Engineer: An arginine on one of the target's helices faces a tyrosine and acidic side chains from the binder. The target is an ArsR family transcriptional regulator from Cuniculiplasma, possibly just one domain, and the binder is a 69-residue minibinder.

Target sequence: MNVETCRKIDQEKLLELRQFVSENKFVSNIRTEEMMFRALSDGKRLLFIHLLEKMELCVCDISAITDSPQPTVSNEIKELFRSGLLNRRKDGRWIYYKTSAIGSKILKGSLNE

Starting binder: SLLDALAELIRSTTNPTEKRFLMIAYAMGKMEEMYQEAEEQGVEEEDIDDEQFEQMQAMLMEKLDEILA

Predicted structure:
Amino acid sequence: MNVETCRKIDQEKLLELRQFVSENKFVSNIRTEEMMFRALSDGKRLLFIHLLEKMELCVCDISAITDSPQPTVSNEIKELFRSGLLNRRKDGRWIYYKTSAIGSKILKGSLNE
Amino acid sequence: SLLDALAELIRSTTNPTEKRFLMIAYAMGKMEEMYQEAEEQGVEEEDIDDEQFEQMQAMLMEKLDEILA
Repeated sequence: MNVETCRKIDQEKLLELRQFVSENKFVSNIRTEEMMFRALSDGKRLLFIHLLEKMELCVCDISAITDSPQPTVSNEIKELFRSGLLNRRKDGRWIYYKTSAIGSKILKGSLNE
Repeated sequence: SLLDALAELIRSTTNPTEKRFLMIAYAMGKMEEMYQEAEEQGVEEEDIDDEQFEQMQAMLMEKLDEILA
């Protein structure tokens, strides 16, 4: 495999380093850190936490209210629920979400005007 | 650790919007840590019941209270 590099590196060493990057537990743990940084860059998460503080809603309601694609809303709501920031309630075939006590604390801790 | 660094940033920031984003990031990372610990004990994420999830939320709340104290 001839990969373009800034210097002539031994091909056996190149393959070794590529395998290290792809399989190392340190790199696996970086995924957790990457998810945390993505949360910092996504303003829609705060919008959904605020909205669900006001009213218990399902994904289709959130999608319609925010004019956001339903798959996008579904992924964000799943991540917020998984992170403990939302609670959910099943009512027949529908799942309703509402901001949890943790989510409310985050909003109040930052909203003192 | 990154969680420790986030906790220090939360304590030191004066911007309310930045604090909210940092606290959300902390919650996501802390919950992920607890899911990974459960997996190491043989408990898959989908097997975590409502009571266990509420216990994880309580632990997260306790950590946030400690950070904001």

Analyst: That is the target's Arg82. The binder's second helix lies across target residues Leu46, Leu85 and Ile106, and its third runs past Ile102 and Lys105. All structures and binding effects here are model predictions, not experimental findings.

Engineer: Take a variant with serine in place of Ala27, aspartate in place of Glu32 and leucine in place of Met34, all in the second helix. Ala27 rests on the target's Leu85, Glu32 touches its Thr32 and pairs with Arg82, and Met34 has no lasting contact.

Analyst: It is expected to be a stronger binder and becomes the baseline. The shorter Asp32 keeps the salt bridge but leaves Thr32, Ser27 only grazes the target, and Leu34 stays clear. The first helix loses some packing, so the contacts don't explain the gain.

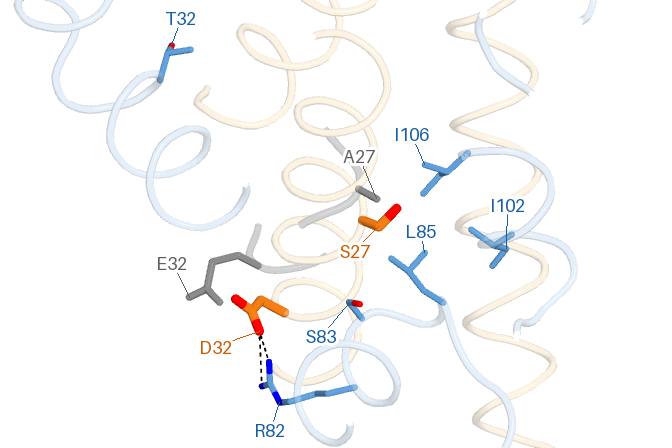
Aspartate in place of Glu32 and serine in place of Ala27 near target residues Arg82 and Leu85, with old side chains gray, new ones orange and the target's blue. In every panel, a dashed line is a polar contact in that particular model; the description keeps to bonds found in a majority of the models.

Engineer: What about glutamate in place of Ser12, lysine in place of Arg20 and alanine in place of Lys63? Only Arg20 engages the target, lying against Leu46, Ile106 and Leu107 and hydrogen-bonding to the Leu107 backbone.

Analyst: The predicted effect is neutral, so the baseline stays. Lys20 retains only Ile106, and the other two touch nothing steadily. Arginine's wider reach may be dispensable.

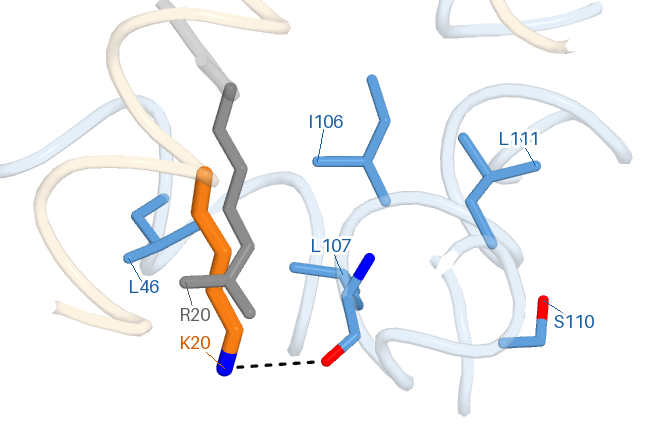
Lysine in place of Arg20, beside target residues Leu46, Ile106 and Leu107.

Engineer: And phenylalanine in place of each of Met31, Glu45 and Leu60? Met31 meets the target's Ser83 and Gly84, Glu45 bridges from a loop to Arg82, and Leu60 sits against Ile102.

Analyst: That is expected to reduce affinity sharply. All three rings find contacts, but the binder shifts and position 45 loses its salt bridge. Lost charge pairing or excess bulk could be responsible.

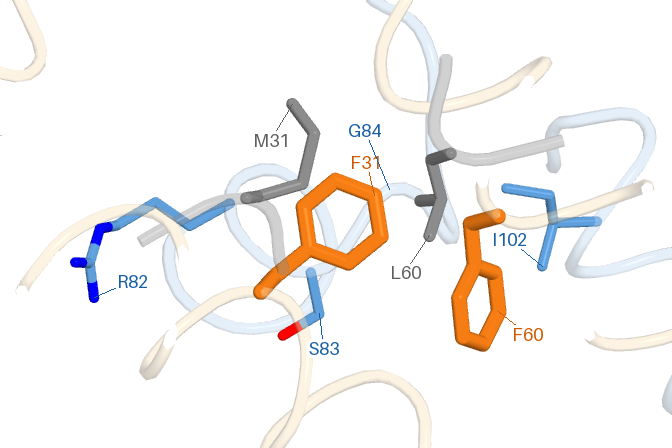
Phenylalanine in place of Met31 and Leu60, with target residues Ser83, Gly84 and Ile102.

Engineer: Suppose we have threonine in place of Pro16, valine in place of Met31 and glutamate in place of Asp65. Pro16 has no stable partner, Met31 covers Ser83 and Gly84, and Asp65 pairs with the target's Lys105.

Analyst: The predicted effect is strongly negative. Thr16 brushes the target's Ser110 and Leu111, Val31 keeps only Ser83, and Glu65 hardly meets Lys105. Valine's short reach and the missing salt bridge are both plausible causes.

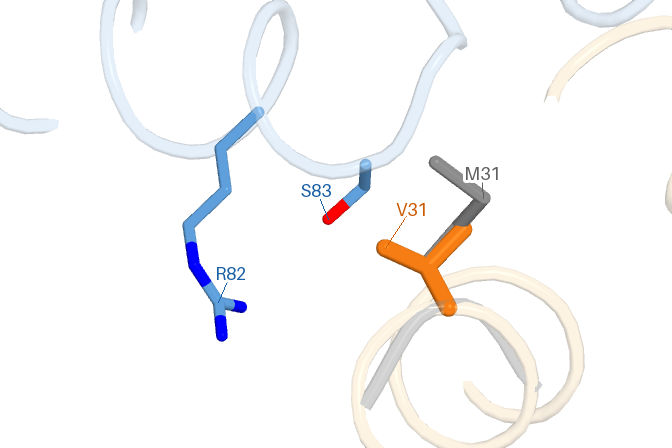
Valine in place of Met31 near target residues Arg82 and Ser83, with the old binder overlaid on the new pose.

Engineer: How about threonine in place of Leu2, tyrosine in place of Phe21 and glutamate in place of Phe53? The old side chains touch, respectively, the target's Met35, its patch of Ala39, Leu40 and Leu46, and its Phe81.

Analyst: This variant is expected to be a weaker binder. Thr2 adds neighbors and Tyr21 keeps the same ones, but Glu53 nearly loses Phe81. A charge probably substitutes poorly for a ring there. The binder's Tyr35 and Gln57 also lose hydrogen bonds to the target backbone.

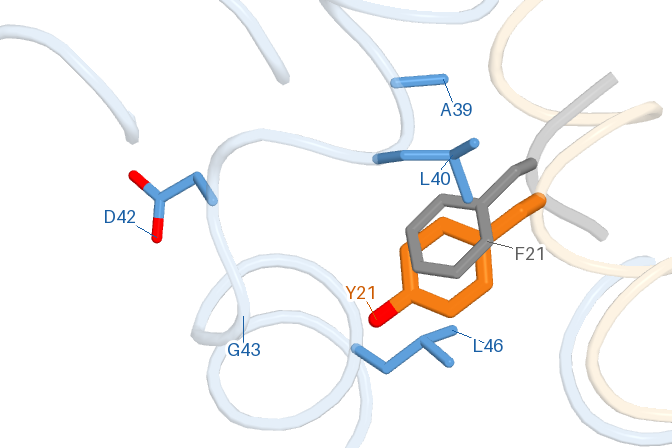
Tyrosine in place of Phe21, with target residues Ala39, Leu40 and Leu46.

Engineer: Consider methionine in place of Glu18, asparagine in place of Tyr35 and arginine in place of Gln57. Glu18 is off the interface. Tyr35 lies against Arg82 and hydrogen-bonds to its backbone, while Gln57 bonds to the target's Gly84 backbone and Asn87 and touches Ile102.

Analyst: A large reduction in affinity is expected. Met18 stays clear, and Arg57 keeps Asn87 and Ile102 while moving its backbone bond to Leu86. Asn35 scarcely reaches Arg82, making the lost ring a likely contributor.

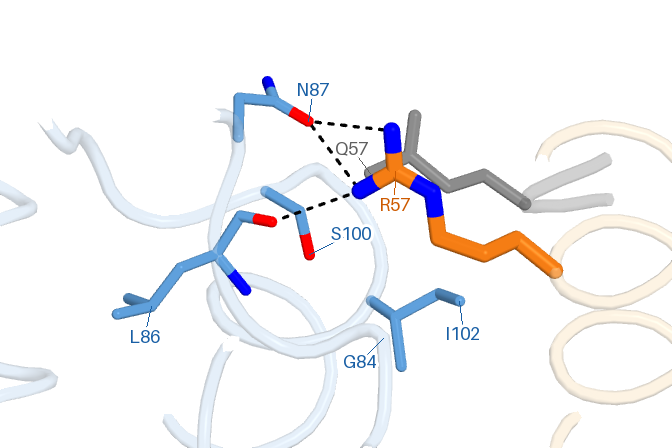
Arginine in place of Gln57, among target residues Gly84, Leu86, Asn87 and Ile102.

Engineer: What of arginine in place of Glu18, histidine in place of Tyr35 and alanine in place of Leu60? Again, Glu18 is free, Tyr35 holds Arg82 and Leu60 meets Ile102.

Analyst: The predicted effect is negative. Arg18 finds no partner, and His35 preserves both the packing and the backbone bond. Ala60 only skims Ile102, and the binder's Ile24 loses Leu46, so thinner hydrophobic packing may be the cost.

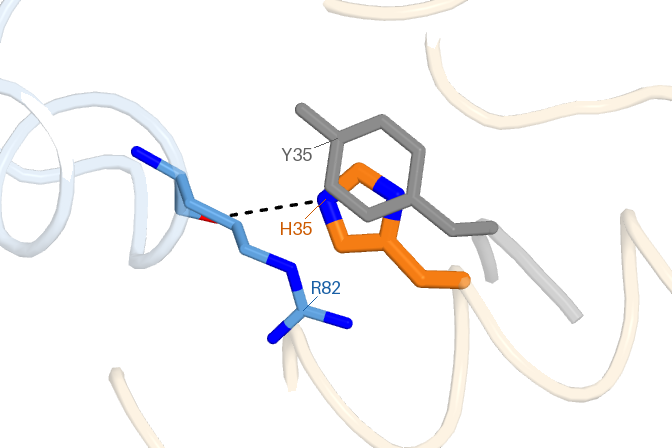
Histidine in place of Tyr35, beside the target's Arg82.

Engineer: And just glutamate in place of Tyr35, whose ring lies along Arg82?

Analyst: It is expected to be a much weaker binder. Glu35 forms a salt bridge with Arg82, but the packing and backbone bond disappear, as does the hold of the binder's Arg20 on Leu107. With Asp32 and Glu45 already pairing with Arg82 in the baseline, another acid probably adds less than a ring that covers the arginine's long side chain.

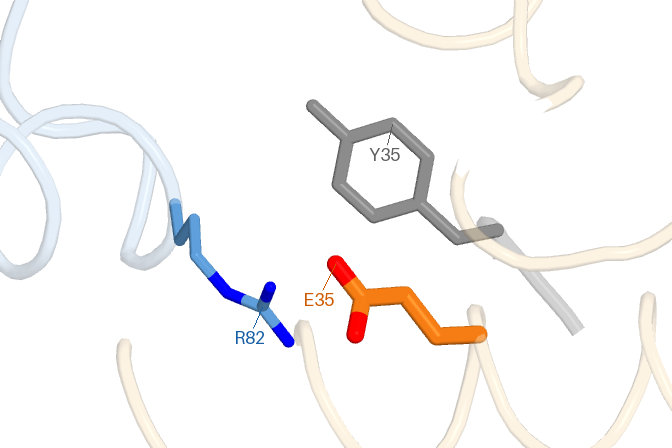
Glutamate in place of Tyr35, facing the target's Arg82.

Engineer: What does asparagine in place of Asp47 do? That loop residue has no regular target contact.

Analyst: Predicted affinity is essentially unchanged, and the baseline stands. Asn47 also stays away, so the charge here seems unimportant.

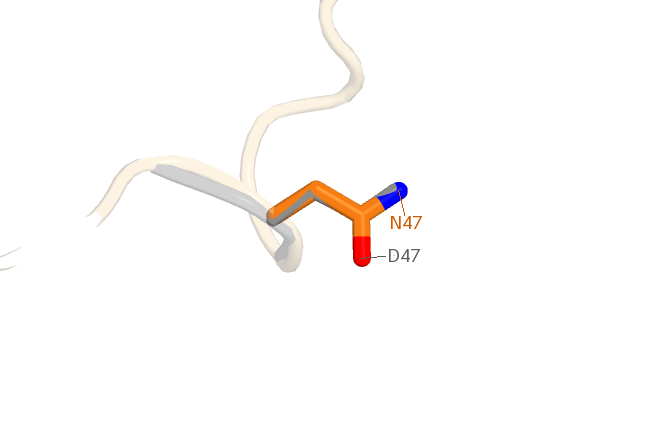
Asparagine in place of Asp47, with the old binder overlaid on the new pose and no target residue near enough to draw.

Engineer: Now take isoleucine in place of Leu2, phenylalanine in place of Leu22 and leucine in place of Met31. Leu2 touches the target's Met35, Leu22 has no consistent partner, and Met31 lies over Ser83 and Gly84.

Analyst: The predicted effect is strongly negative. No reliable binding arrangement emerges, so there are no contacts to interpret. Phenylalanine, valine and leucine at position 31 all accompany large predicted losses, suggesting that slender, flexible methionine fits best, though none appears alone.

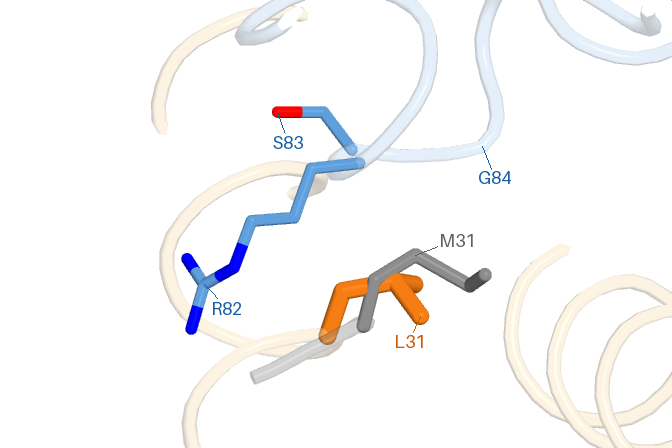
Leucine in place of Met31, with target residues Arg82, Ser83 and Gly84.

Engineer: What about histidine in place of Leu2, leucine in place of Lys19 and isoleucine in place of Ser27? Leu2 meets Met35, Lys19 grazes Ser110, and Ser27 lightly touches Ser83, Leu85, Ile102 and Ile106.

Analyst: Those changes are expected to reduce affinity. His2 adds the target's Arg31, Leu19 settles on Ser110, and Ile27 presses against Leu85, Ile102 and Ile106. However, the binder's Ile24 loses Leu85 and its Arg20 loses packing with Leu107. Bulk at position 27 may displace its neighbors.

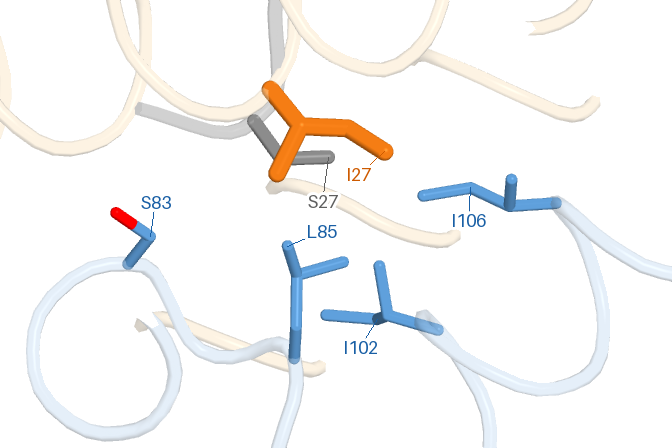
Isoleucine in place of Ser27, among target residues Leu85, Ile102 and Ile106.

Engineer: And isoleucine in place of Leu2, phenylalanine in place of Leu60 and glutamate in place of Asp65? Their present target partners are Met35, Ile102 and Lys105, respectively.

Analyst: A far weaker binder is expected. All those contacts survive, including the salt bridge, although Arg20 loses its bond to Leu107. The contacts hardly explain so large a drop. Each change also appears in another strongly negative variant, so none can be singled out.

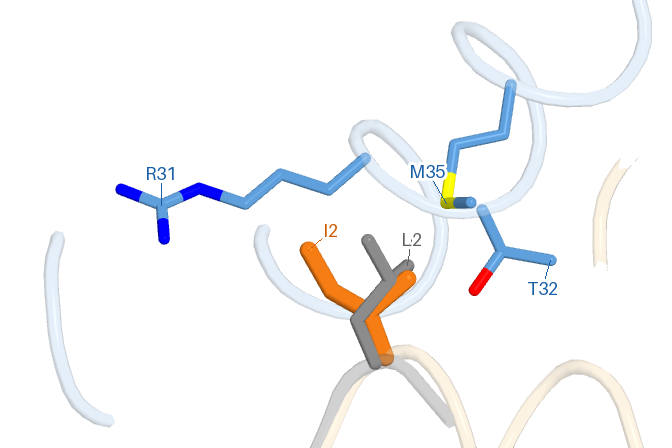
Isoleucine in place of Leu2, near target residues Arg31, Thr32 and Met35.

Engineer: How does valine in place of Ile48 fare? It is a loop position away from the target.

Analyst: The predicted effect is neutral, and the change is not kept. Val48 makes no contact. Tyr35 loses its backbone bond to Arg82, hinting that its packing matters more than that bond.

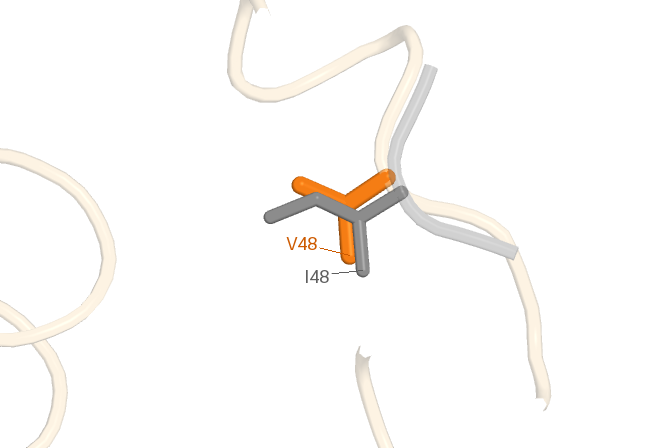
Valine in place of Ile48, with no target residue close enough to show.

Engineer: Consider glutamate in place of Ala5, glutamine in place of Leu9 and lysine in place of Arg20. The first two, in the first helix, have no lasting contacts. Arg20 meets Leu46, Ile106 and Leu107, including the Leu107 backbone.

Analyst: Together they are expected to enhance affinity, giving a new baseline. Glu5 hydrogen-bonds to the target's Ser28 and Thr32, and Gln9 brushes Thr32 and Met36. Lys20 drops Leu46 but keeps the rest. Since Lys20 also appears in a neutral variant, the polar first-helix changes may supply the gain, but neither is isolated.

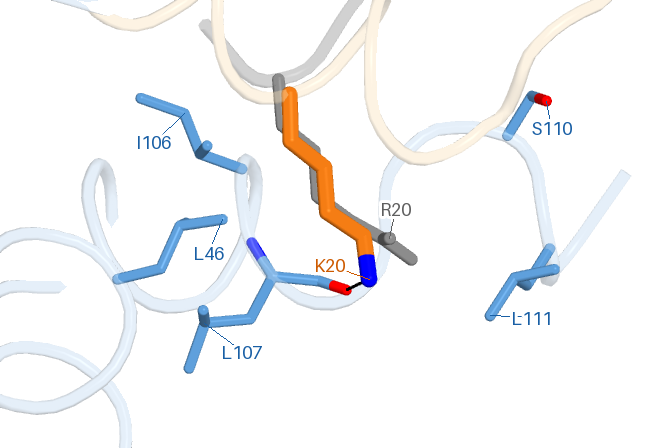
Lysine in place of Arg20, with target residues Leu46, Ile106 and Leu107.

Engineer: What about isoleucine in place of Thr17, which sits early in the second helix without a target partner?

Analyst: It is expected to leave affinity about the same, so Thr17 stays. Ile17 finds no partner either. The binder's Phe21 trades the target's Ala39 and Leu40 for Asp42, and Lys20 picks up Leu46, with no apparent net benefit.

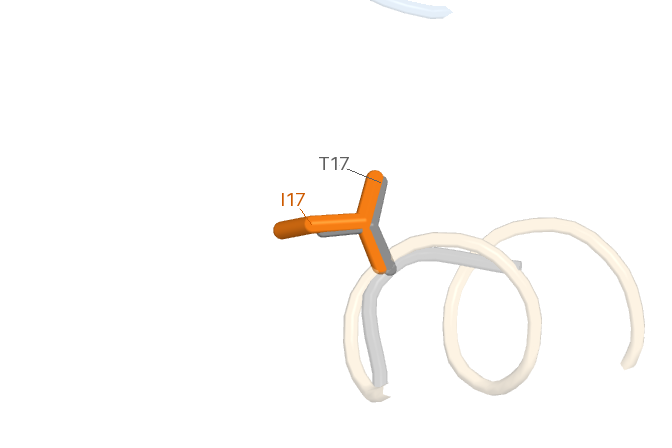
Isoleucine in place of Thr17, with no target residue within drawing range.

Engineer: And glutamine in place of Lys19? In this baseline, the lysine lies against the target's Ser110 and hydrogen-bonds to it.

Analyst: The predicted effect is positive, and the change is kept. Gln19 bonds to both the side chain and backbone of Ser110 and rests against Leu111. An amide can donate and accept hydrogen bonds, whereas lysine only donates, which may suit this target loop. Nearby contacts shift much as in the neutral Ile17 variant, so glutamine's own contacts are the likelier explanation.

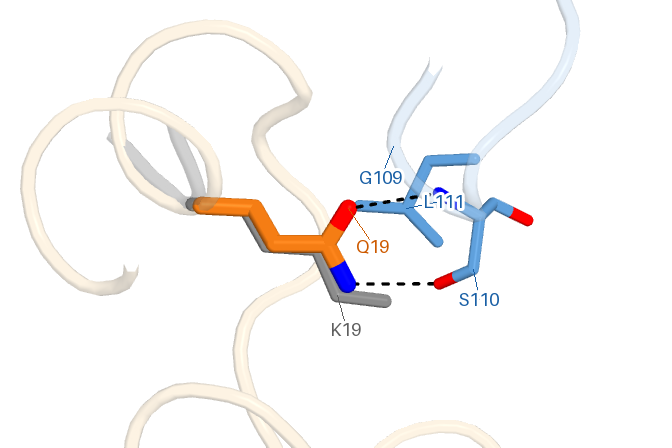
Glutamine in place of Lys19, beside target residues Gly109, Ser110 and Leu111.

Engineer: Which design is best overall?

Analyst: That one, carrying Glu5, Gln9, Gln19, Lys20, Ser27, Asp32 and Leu34. It is expected to be a much stronger binder than the start, and its interface is predicted with confidence.

Final binder: SLLDELAEQIRSTTNPTEQKFLMIAYSMGKMDELYQEAEEQGVEEEDIDDEQFEQMQAMLMEKLDEILA

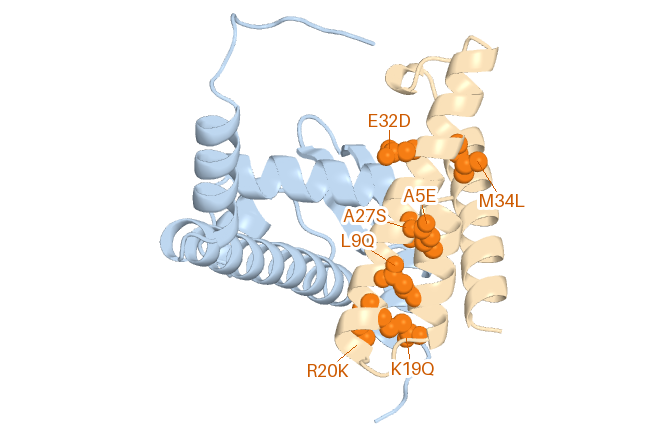
The whole final complex, with the target pale blue, the binder pale orange and side chains differing from the start as orange spheres.

Engineer: So what does this target want from a binder?

Analyst: The predictions favor surrounding the target's Arg82 with tyrosine at binder position 35 and acids at 32 and 45. They favor glutamine at 19 for Ser110, with Lys20 bonding to the Leu107 backbone. The binder's Phe21, Met23, Ile24 and Met28 cover the surface around the target's Leu46, Leu85 and Ile106, and Met31 rests on Ser83. On the third helix, Phe53 meets Phe81, Gln57 bonds to Gly84 and Asn87, Leu60 and Met61 cover Ile102, and Asp65 pairs with Lys105. Polar residues at 5 and 9 may help, although they form no steady contacts in the final complex.

The clearest thing to avoid is an acid at 35. Less certainly, because the changes come in groups, the predictions disfavor replacing Met31, adding bulk at 27, resizing Leu60, lengthening Asp65 or putting a charge at 53.